How Mutations in a Nanobody Change Its Predicted Fit to an Archaeal Phosphoesterase Domain

The target is the DNA ligase D 3'-phosphoesterase domain-containing protein from Archaea.

Target sequence, numbered from its first residue: MPIFVVHSHFARNHHYDLRLEFNGALKSWAVPKEPPLNHGVKRLAIQVPNHPLSYAKFQGKIKEGYGKGIVKIWDKGTFKTISKSKNKIEVNFKGRKLKGRYALVLFRKPKQWLFFKEKI

Starting binder, a nanobody, also numbered sequentially from its first residue: QVQLVESGGGLVQAGGSLRLSCAASGNIHGLIYMGWYRQTPGSQRELVATIGPGSSSGAGNTNYVDSVKGRFTISGDNAKNTVYLQMSSLKPEDTAVYYCNLHLINFRRAGAYDYWGQGTQVTVSS

A model of the two together, with the target as the first chain:
Amino acid sequence: MPIFVVHSHFARNHHYDLRLEFNGALKSWAVPKEPPLNHGVKRLAIQVPNHPLSYAKFQGKIKEGYGKGIVKIWDKGTFKTISKSKNKIEVNFKGRKLKGRYALVLFRKPKQWLFFKEKI
Amino acid sequence: QVQLVESGGGLVQAGGSLRLSCAASGNIHGLIYMGWYRQTPGSQRELVATIGPGSSSGAGNTNYVDSVKGRFTISGDNAKNTVYLQMSSLKPEDTAVYYCNLHLINFRRAGAYDYWGQGTQVTVSS
């Protein structure tokens, strides 16, 4: 089963990093606000470069530069892919916090997505 | 404004080494990811390597195209907003213009921006 992790990054701008395993790497998005736990809430998710799978276990201090601060695991688990295209990813999360069907939908090309829990 | 200045390119014989540098300056407010891309005439610009926040100690924040793994190393000096590409065991097929990229995420404006350098030529002779 492919893994996911959500990092909470306590830096000057507190944010979250959503990471999904595809093709042996962590496809990743920076999410400025807490991921939605209920439907009716859409979050901006800004796509960032892929990370190696080993980064899923990372917790700790980033010492220097923009991004300096503390990284903690906010959620982790597995997921099933329901559908995947260039502009939309639908998954079923099996996490401690993220559970059920979620979508990432490309909102503004090339890297601005909306992240939300689906009604179903 | 963000400006990127690459340096360190040049002519080198196969098997040799070069170190590229890219210094970012200007209004850098937000989360940054930096990287190197390369391009030969008639081809699309291809990814070589990227590095994200937490660049100290190689904590899994780097990524490489398969053709350069084990030969190239990307590293960063976050205090100077500078990224390096150490290129070793160079081959003629590494000949290209190498471009620095900075991807900026601005949380206040909810935006993402890409900045590119002008490029530096790397030529590897056989």
């Amino acid at each position: 089963m492919p893994i996911f992790v959500v990092h909470s990054h306590f830096a000057r701008n507190h944010h979250y990093d959503l990471r999904l395993e595809f093709n042996g790497a962590l496809k990743s998005w920076a999410v400025p606000k807490e991921p939605p736990l209920n439907h009716g809430v859409k979050r901006l998710a800004i796509q960032v470069p892929n990370h190696p799978l080993s980064y899923a276990k990372f917790q700790g201090k980033i010492k220097e530069g923009y991004g300096k601060g503390i990284v903690k695991i906010w959620d982790k688990g597995t997921f099933k892919t329901i559908s995947k295209s260039k502009n939309k990813i639908e998954v079923n999360f099996k996490g401690r916090k993220l559970k059920g069907r979620y979508a990432l939908v490309l909102f503004r090309k090339p890297k601005q997505w909306l992240f939300f829990k689906e009604k179903i | 404004q963000v400006q990127l200045v690459e340096s360190g390119g040049g002519l080198v014989q196969a098997g040799g080494s070069l170190r590229l540098s890219c210094a970012a300056s200007g209004n850098i407010h937000g989360l940054i990811y930096m990287g190197w891309y390369r391009q030969t005439p008639g081809s699309q610009r291809e990814l070589v390597a990227t590095i994200g926040p937490g660049s100290s100690s190689g904590a899994g924040n780097t990524n490489y195209v398969d053709s350069v793994k084990g030969r190239f190393t990307i590293s960063g000096d976050n205090a100077k907003n500078t990224v390096y590409l150490q290129m070793s065991s160079l081959k003629p097929e590494d000949t290209a213009v190498y471009y620095c990229n900075l991807h900026l995420i601005n949380f206040r404006r909810a935006g993402a921006y890409d900045y590119w350098g002008q490029g530096t030529q790397v030529t590897v002779s056989s």

All structures and binding effects described here were computed, not measured in a laboratory.

1. Design 1 made two mutations in the starting binder, which served as the first incumbent: tyrosine 33 to asparagine in CDR1 and phenylalanine 107 to tryptophan in CDR3. Together they were computed to be unfavorable, and the starting binder stayed the incumbent. Tyr33 had lain against the target's Val48, Pro49 and His51, while Phe107 had packed against the target's Asn13, His15, Ala30 and Pro32. The mutated binder could not be placed reliably, so its new contacts are unknown. Asparagine lacks tyrosine's aromatic ring, which may have cost packing, but the pair does not show which mutation did the harm.

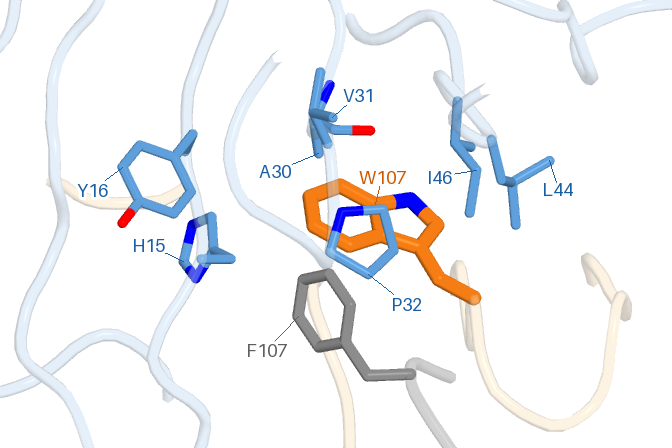
Phenylalanine 107 to tryptophan, laid onto the earlier design's pose, with the old side chain gray, the new one orange and target residues including His15, Ala30 and Pro32 blue. Throughout, dashed lines are the polar contacts of just the one model drawn; the text counts only contacts that most of the models share.

2. Design 2 combined tyrosine 33 to leucine with alanine 110 to glycine, the latter in CDR3. Predicted affinity decreased, and the incumbent was kept. Tyr33 again gave up its place beside the target's Val48, Pro49 and His51, and Ala110 had made only light contact with the target's Leu44, Ile46 and Gln112. No trustworthy placement emerged for either new residue. Leucine is greasy but not aromatic, so the loss of the ring is again a plausible cause, though the glycine may have contributed.

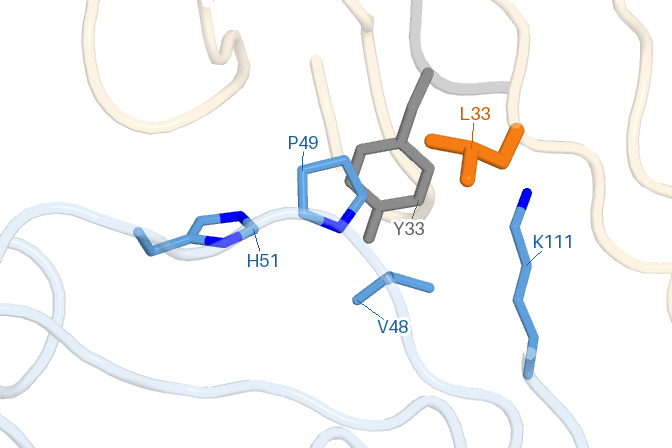
Tyrosine 33 to leucine, near the target's Val48, Pro49, His51 and Lys111.

3. Design 3 carried a single mutation, alanine 112 to leucine, in CDR3. It was computed to be unfavorable, leaving the starting binder as the incumbent. Ala112 had only brushed the target's Ile46 and Gln112, and the position of Leu112 could not be predicted with confidence. The larger side chain may not have fitted among the neighbors present at this stage.

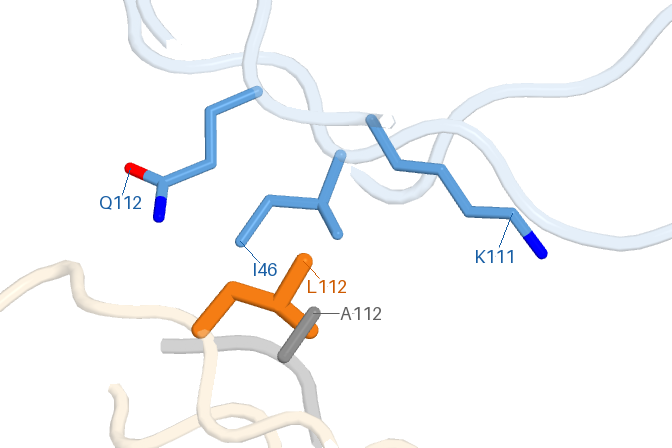
Alanine 112 to leucine, near the target's Ile46, Lys111 and Gln112.

4. Design 4 changed glycine 30 to alanine in CDR1. Predicted affinity increased, and this design became the incumbent. Both the old glycine and the new alanine touched the target's Tyr66 only lightly, so the contacts do not explain the gain.

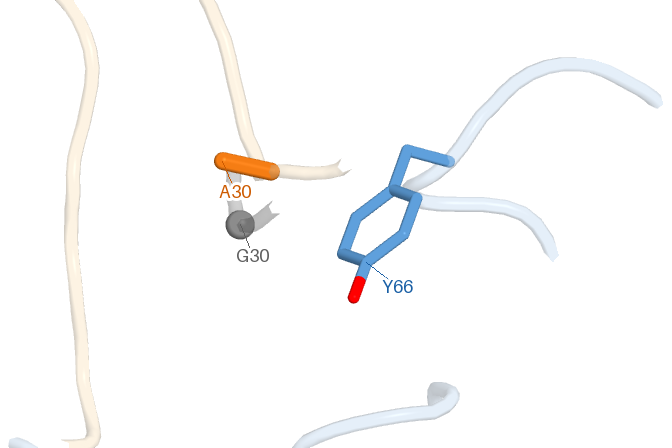
Glycine 30 to alanine, near the target's Tyr66.

5. Design 5 added isoleucine 32 to alanine in CDR1 and alanine 110 to phenylalanine in CDR3. The pair was computed to be unfavorable, and design 4 remained the incumbent. Ile32 had no steady contact with the target, and Ala32 only grazed its Tyr66. Ala110 had packed on the target's Leu44; Phe110 kept that contact and reached Pro32 too. Elsewhere the binder's Ile28 now packed on Tyr66, Pro53 packed on Gly67, and Asn81 hydrogen-bonded to Tyr66. With contacts gained and predicted affinity lost, the interface offers no clear reason.

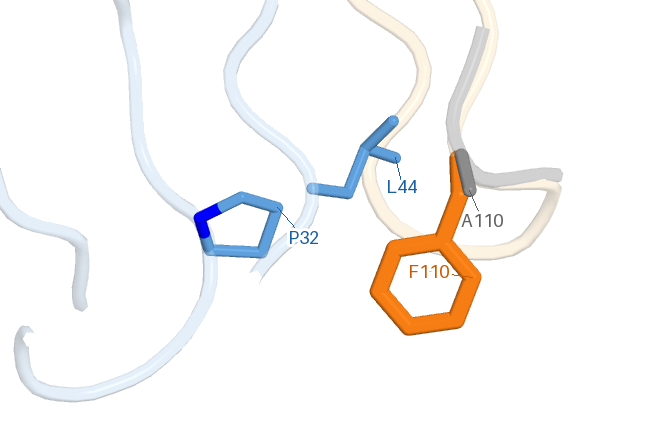
Alanine 110 to phenylalanine, near the target's Pro32 and Leu44.

6. Design 6 changed leucine 31 to valine in CDR1. Predicted affinity decreased sharply, so design 4 was retained. Leu31 had made slight contact with the target's His15, Tyr66 and Gly67, whereas Val31 had no dependable placement. Valine is somewhat smaller, but such light original contacts do not account for so large a drop.

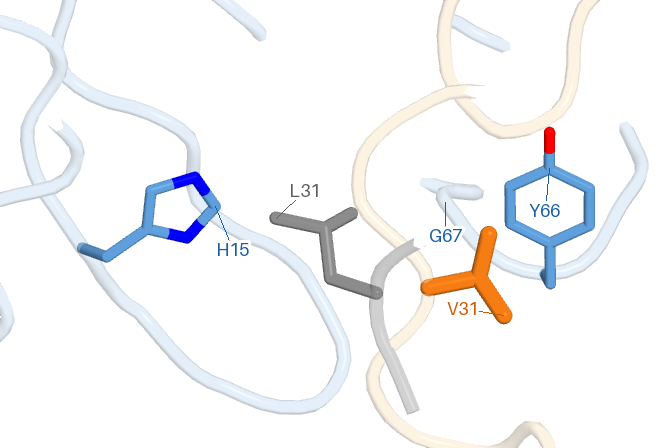
Leucine 31 to valine, near the target's His15, Tyr66 and Gly67.

7. Design 7 returned alanine 30 to glycine and again changed alanine 110 to phenylalanine. Together the mutations were computed to be unfavorable, and design 4 was still the incumbent. Residue 30 touched the target's Tyr66 lightly in either form, while Phe110 once more packed on the target's Pro32 as well as Leu44. The result agrees with design 4, where alanine was preferred to glycine at position 30, but it does not separate that reversal from the effect of Phe110.

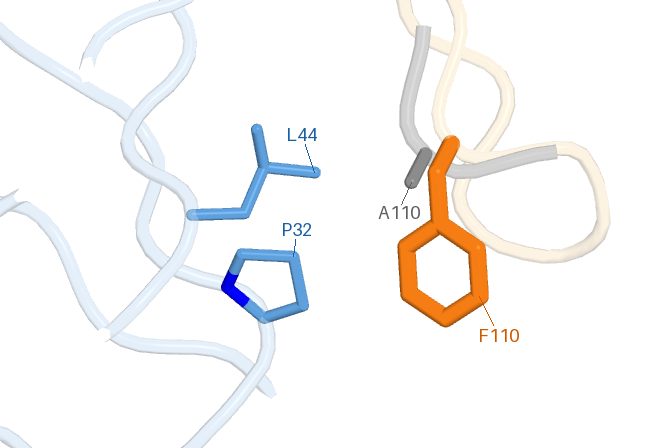
Alanine 110 to phenylalanine, near the target's Pro32 and Leu44.

8. Design 8 retried alanine 112 to leucine, now with Ala30 in place. The mutation was computed to be strongly unfavorable, and the incumbent did not change. Ala112 had only skimmed the target's Ile46, and again no firm position was found for Leu112. As in design 3, the added bulk may have been hard to accommodate beside the existing CDR3 side chains.

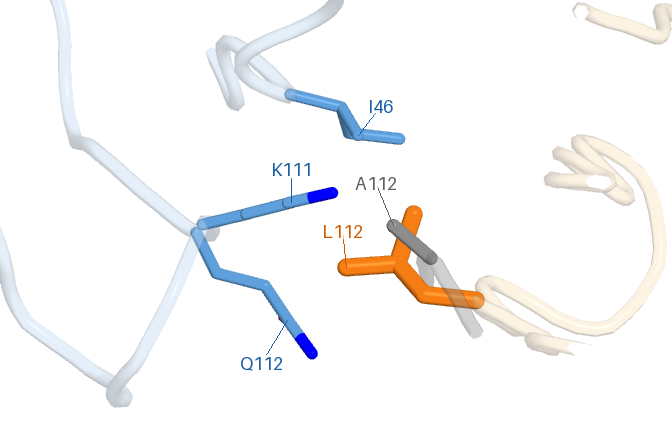
Alanine 112 to leucine, near the target's Ile46, Lys111 and Gln112.

9. Design 9 paired histidine 103 to leucine with alanine 110 to phenylalanine, both in CDR3. Predicted affinity increased, and the design became the incumbent. His103 had hydrogen-bonded through its side chain to the backbone of the target's Gln47 while packing on Lys111. Leu103 gave up that bond but packed on Val48 as well as Lys111. Phe110 now made only faint contact with the target's Gln112, in place of Ala110's packing on Leu44. In CDR1, Ile28 and Ile32 both packed on the target's Tyr66, and Ile28 also formed a backbone hydrogen bond to it. Leucine's nonpolar side chain probably suits Val48 better than histidine does, although the two mutations were not tested apart.

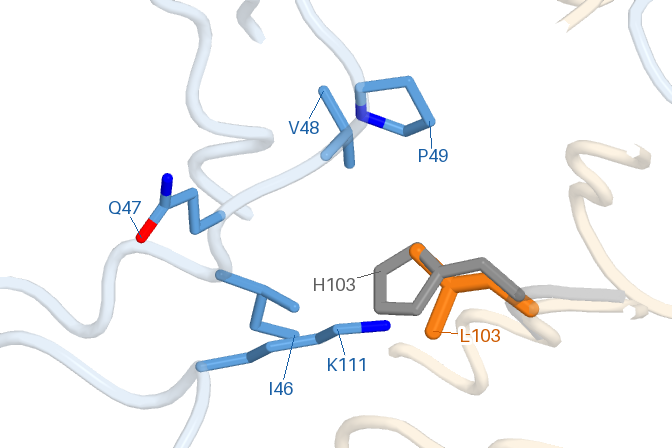
Histidine 103 to leucine, near the target's Ile46, Gln47, Val48, Pro49 and Lys111.

10. Design 10 introduced threonine 50 to serine in CDR2 and isoleucine 105 to proline in CDR3. The combination was computed to be strongly unfavorable, and design 9 held its place. Thr50 had packed on the target's Pro49, and Ile105 on its Ile46. Neither replacement could be positioned with confidence. Both new side chains are smaller than the originals, which may have weakened nonpolar packing, but the share of each is unknown.

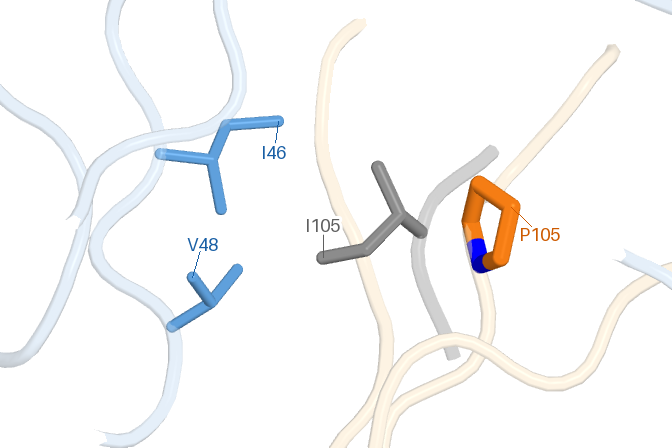
Isoleucine 105 to proline, laid onto the earlier design's pose, near the target's Ile46 and Val48.

11. Design 11 joined isoleucine 32 to alanine with arginine 108 to glycine in CDR3. Predicted affinity was essentially unchanged, so design 9 remained the incumbent. Ala32 still packed on the target's Tyr66, as Ile32 had. Arg108 had barely met the target's Asn13, and Gly108 made no steady contact. Phe110 gained a backbone hydrogen bond to the target's Gln112, while Ile28 lost its own to Tyr66. That even exchange may be why little changed.

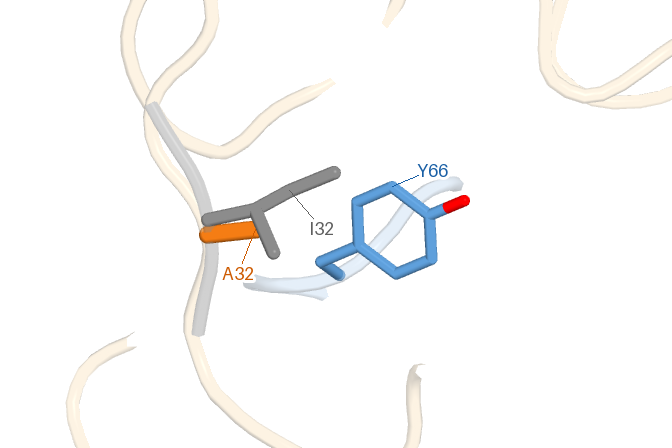
Isoleucine 32 to alanine, near the target's Tyr66.

12. Design 12 tested tyrosine 33 to serine by itself. It was computed to be strongly unfavorable, and design 9 was kept. Tyr33 had still been packing on the target's Val48, Pro49 and His51, and Ser33 had no reliable placement. Serine keeps a hydroxyl but has no aromatic ring, so the ring's packing surface is the likelier loss.

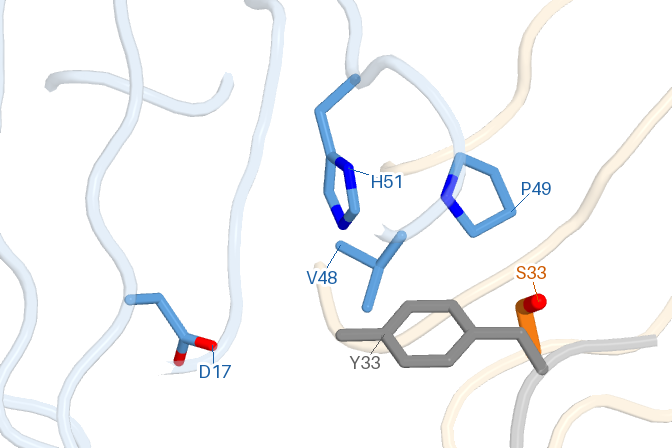
Tyrosine 33 to serine, laid onto the earlier design's pose, near the target's Asp17, Val48, Pro49 and His51.

13. Design 13 combined arginine 108 to glycine with alanine 112 to leucine. The pair was computed to be favorable and became the incumbent. Where Arg108 had barely reached the target's Asn13, Gly108 formed a backbone hydrogen bond to it. Leu112 packed firmly on the target's Ile46 and Gln112, which Ala112 had only grazed, and Phe110 also came to pack on Ile46. Leucine's larger nonpolar surface probably helped here. Its earlier trials lacked Leu103, Phe110 and Gly108, and which of these made the difference is not known.

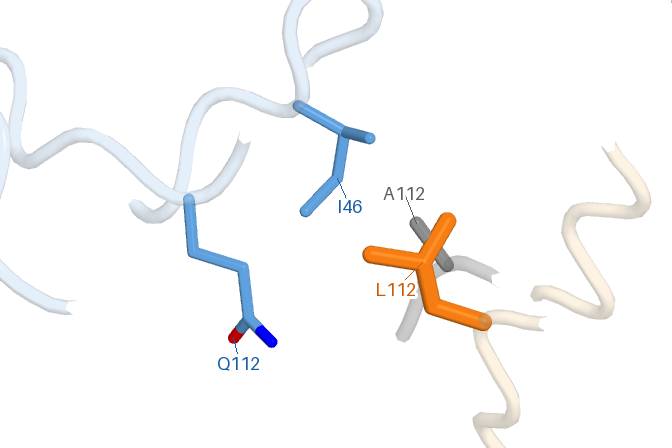
Alanine 112 to leucine, near the target's Ile46 and Gln112.

14. Design 14 brought back leucine 31 to valine, together with alanine 59 to tryptophan in CDR2. Predicted affinity increased, and this design became the incumbent. Leu31 had packed on the target's His15; Val31 lightly touched Ala11, His15 and Tyr66. Ala59 had no steady contact, and Trp59 only brushed Tyr66. Nearby, Pro53 now packed on the target's Gly67, and Asn61 on His51 and Pro52, while Asn78 lost Gly65 and Phe107 lost Asn13. The large aromatic Trp59 may have helped to settle CDR2, but neither mutation was isolated in this setting.

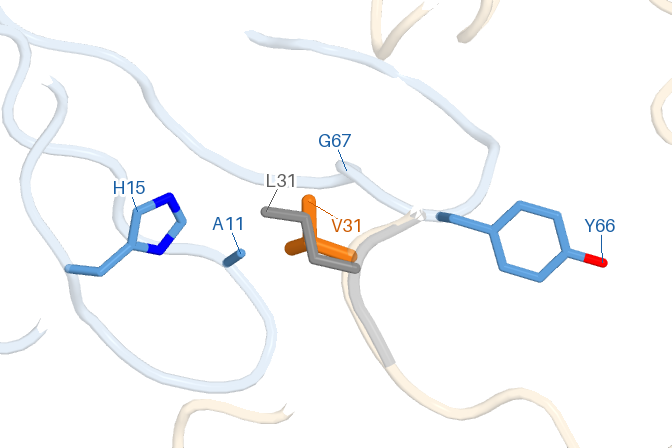
Leucine 31 to valine, near the target's Ala11, His15, Tyr66 and Gly67.

15. Design 15 changed serine 55 to arginine in CDR2 and glycine 108 to glutamate in CDR3. Together they were computed to be strongly unfavorable, and design 14 stayed the incumbent. Ser55 had packed on the target's Phe58, and Gly108 had held its backbone hydrogen bond to Asn13. Neither new residue could be placed with confidence. Both are long and charged where the originals were small and uncharged, a plausible source of poor fit, though the blame cannot be divided.

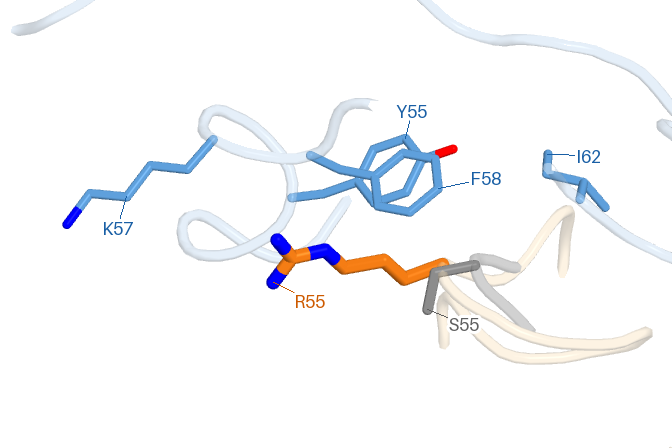
Serine 55 to arginine, laid onto the earlier design's pose, near the target's Tyr55, Lys57, Phe58 and Ile62.

Design 14 was the overall best, with a predicted affinity far above that of the starting binder. It carries Ala30, Val31, Trp59, Leu103, Gly108, Phe110 and Leu112.

Final binder sequence: QVQLVESGGGLVQAGGSLRLSCAASGNIHAVIYMGWYRQTPGSQRELVATIGPGSSSGWGNTNYVDSVKGRFTISGDNAKNTVYLQMSSLKPEDTAVYYCNLLLINFGRFGLYDYWGQGTQVTVSS

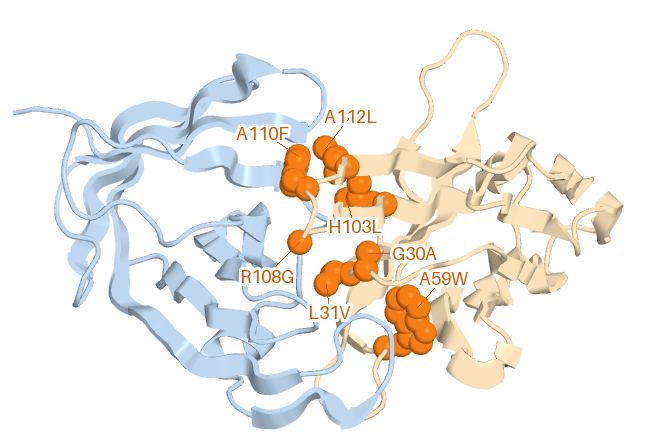
The whole final complex, with the target pale blue, the binder pale orange and the side chains that differ from the start shown as orange spheres.

What the predictions favor against this target is a mostly nonpolar binding surface with a few well-placed polar contacts. Tyr33 is the clearest anchor: asparagine, leucine and serine were all predicted to be worse there, and serine was tested alone. An aromatic side chain beside the target's Val48 and Pro49 is therefore worth keeping. In CDR3, Leu103, Ile105, Phe110 and Leu112 form a greasy surface over the target's Leu44, Ile46 and Val48, while Phe107 covers His15, Ala30 and Pro32. Proline at 105 and tryptophan at 107 look unpromising, but each was tested only alongside another mutation.

Small residues seem to suit some positions. Alanine was favored over glycine at 30, Ser55 packs on the target's Phe58, and Gly108 can offer its backbone to Asn13. Long charged side chains at 55 and 108 together are best avoided, although the starting binder did carry arginine at 108. Asp114, never mutated, forms a salt bridge with the target's Lys111, so its negative charge is worth preserving. Ile28 and Ile32 pack on Tyr66, though alanine at 32 was tolerated in one pairing.

Finally, neighbors matter. Leu112, Phe110 and Val31 were each predicted to be unfavorable in earlier designs, yet each belongs to the final one. A mutation set aside early may deserve another trial once the residues around it have changed.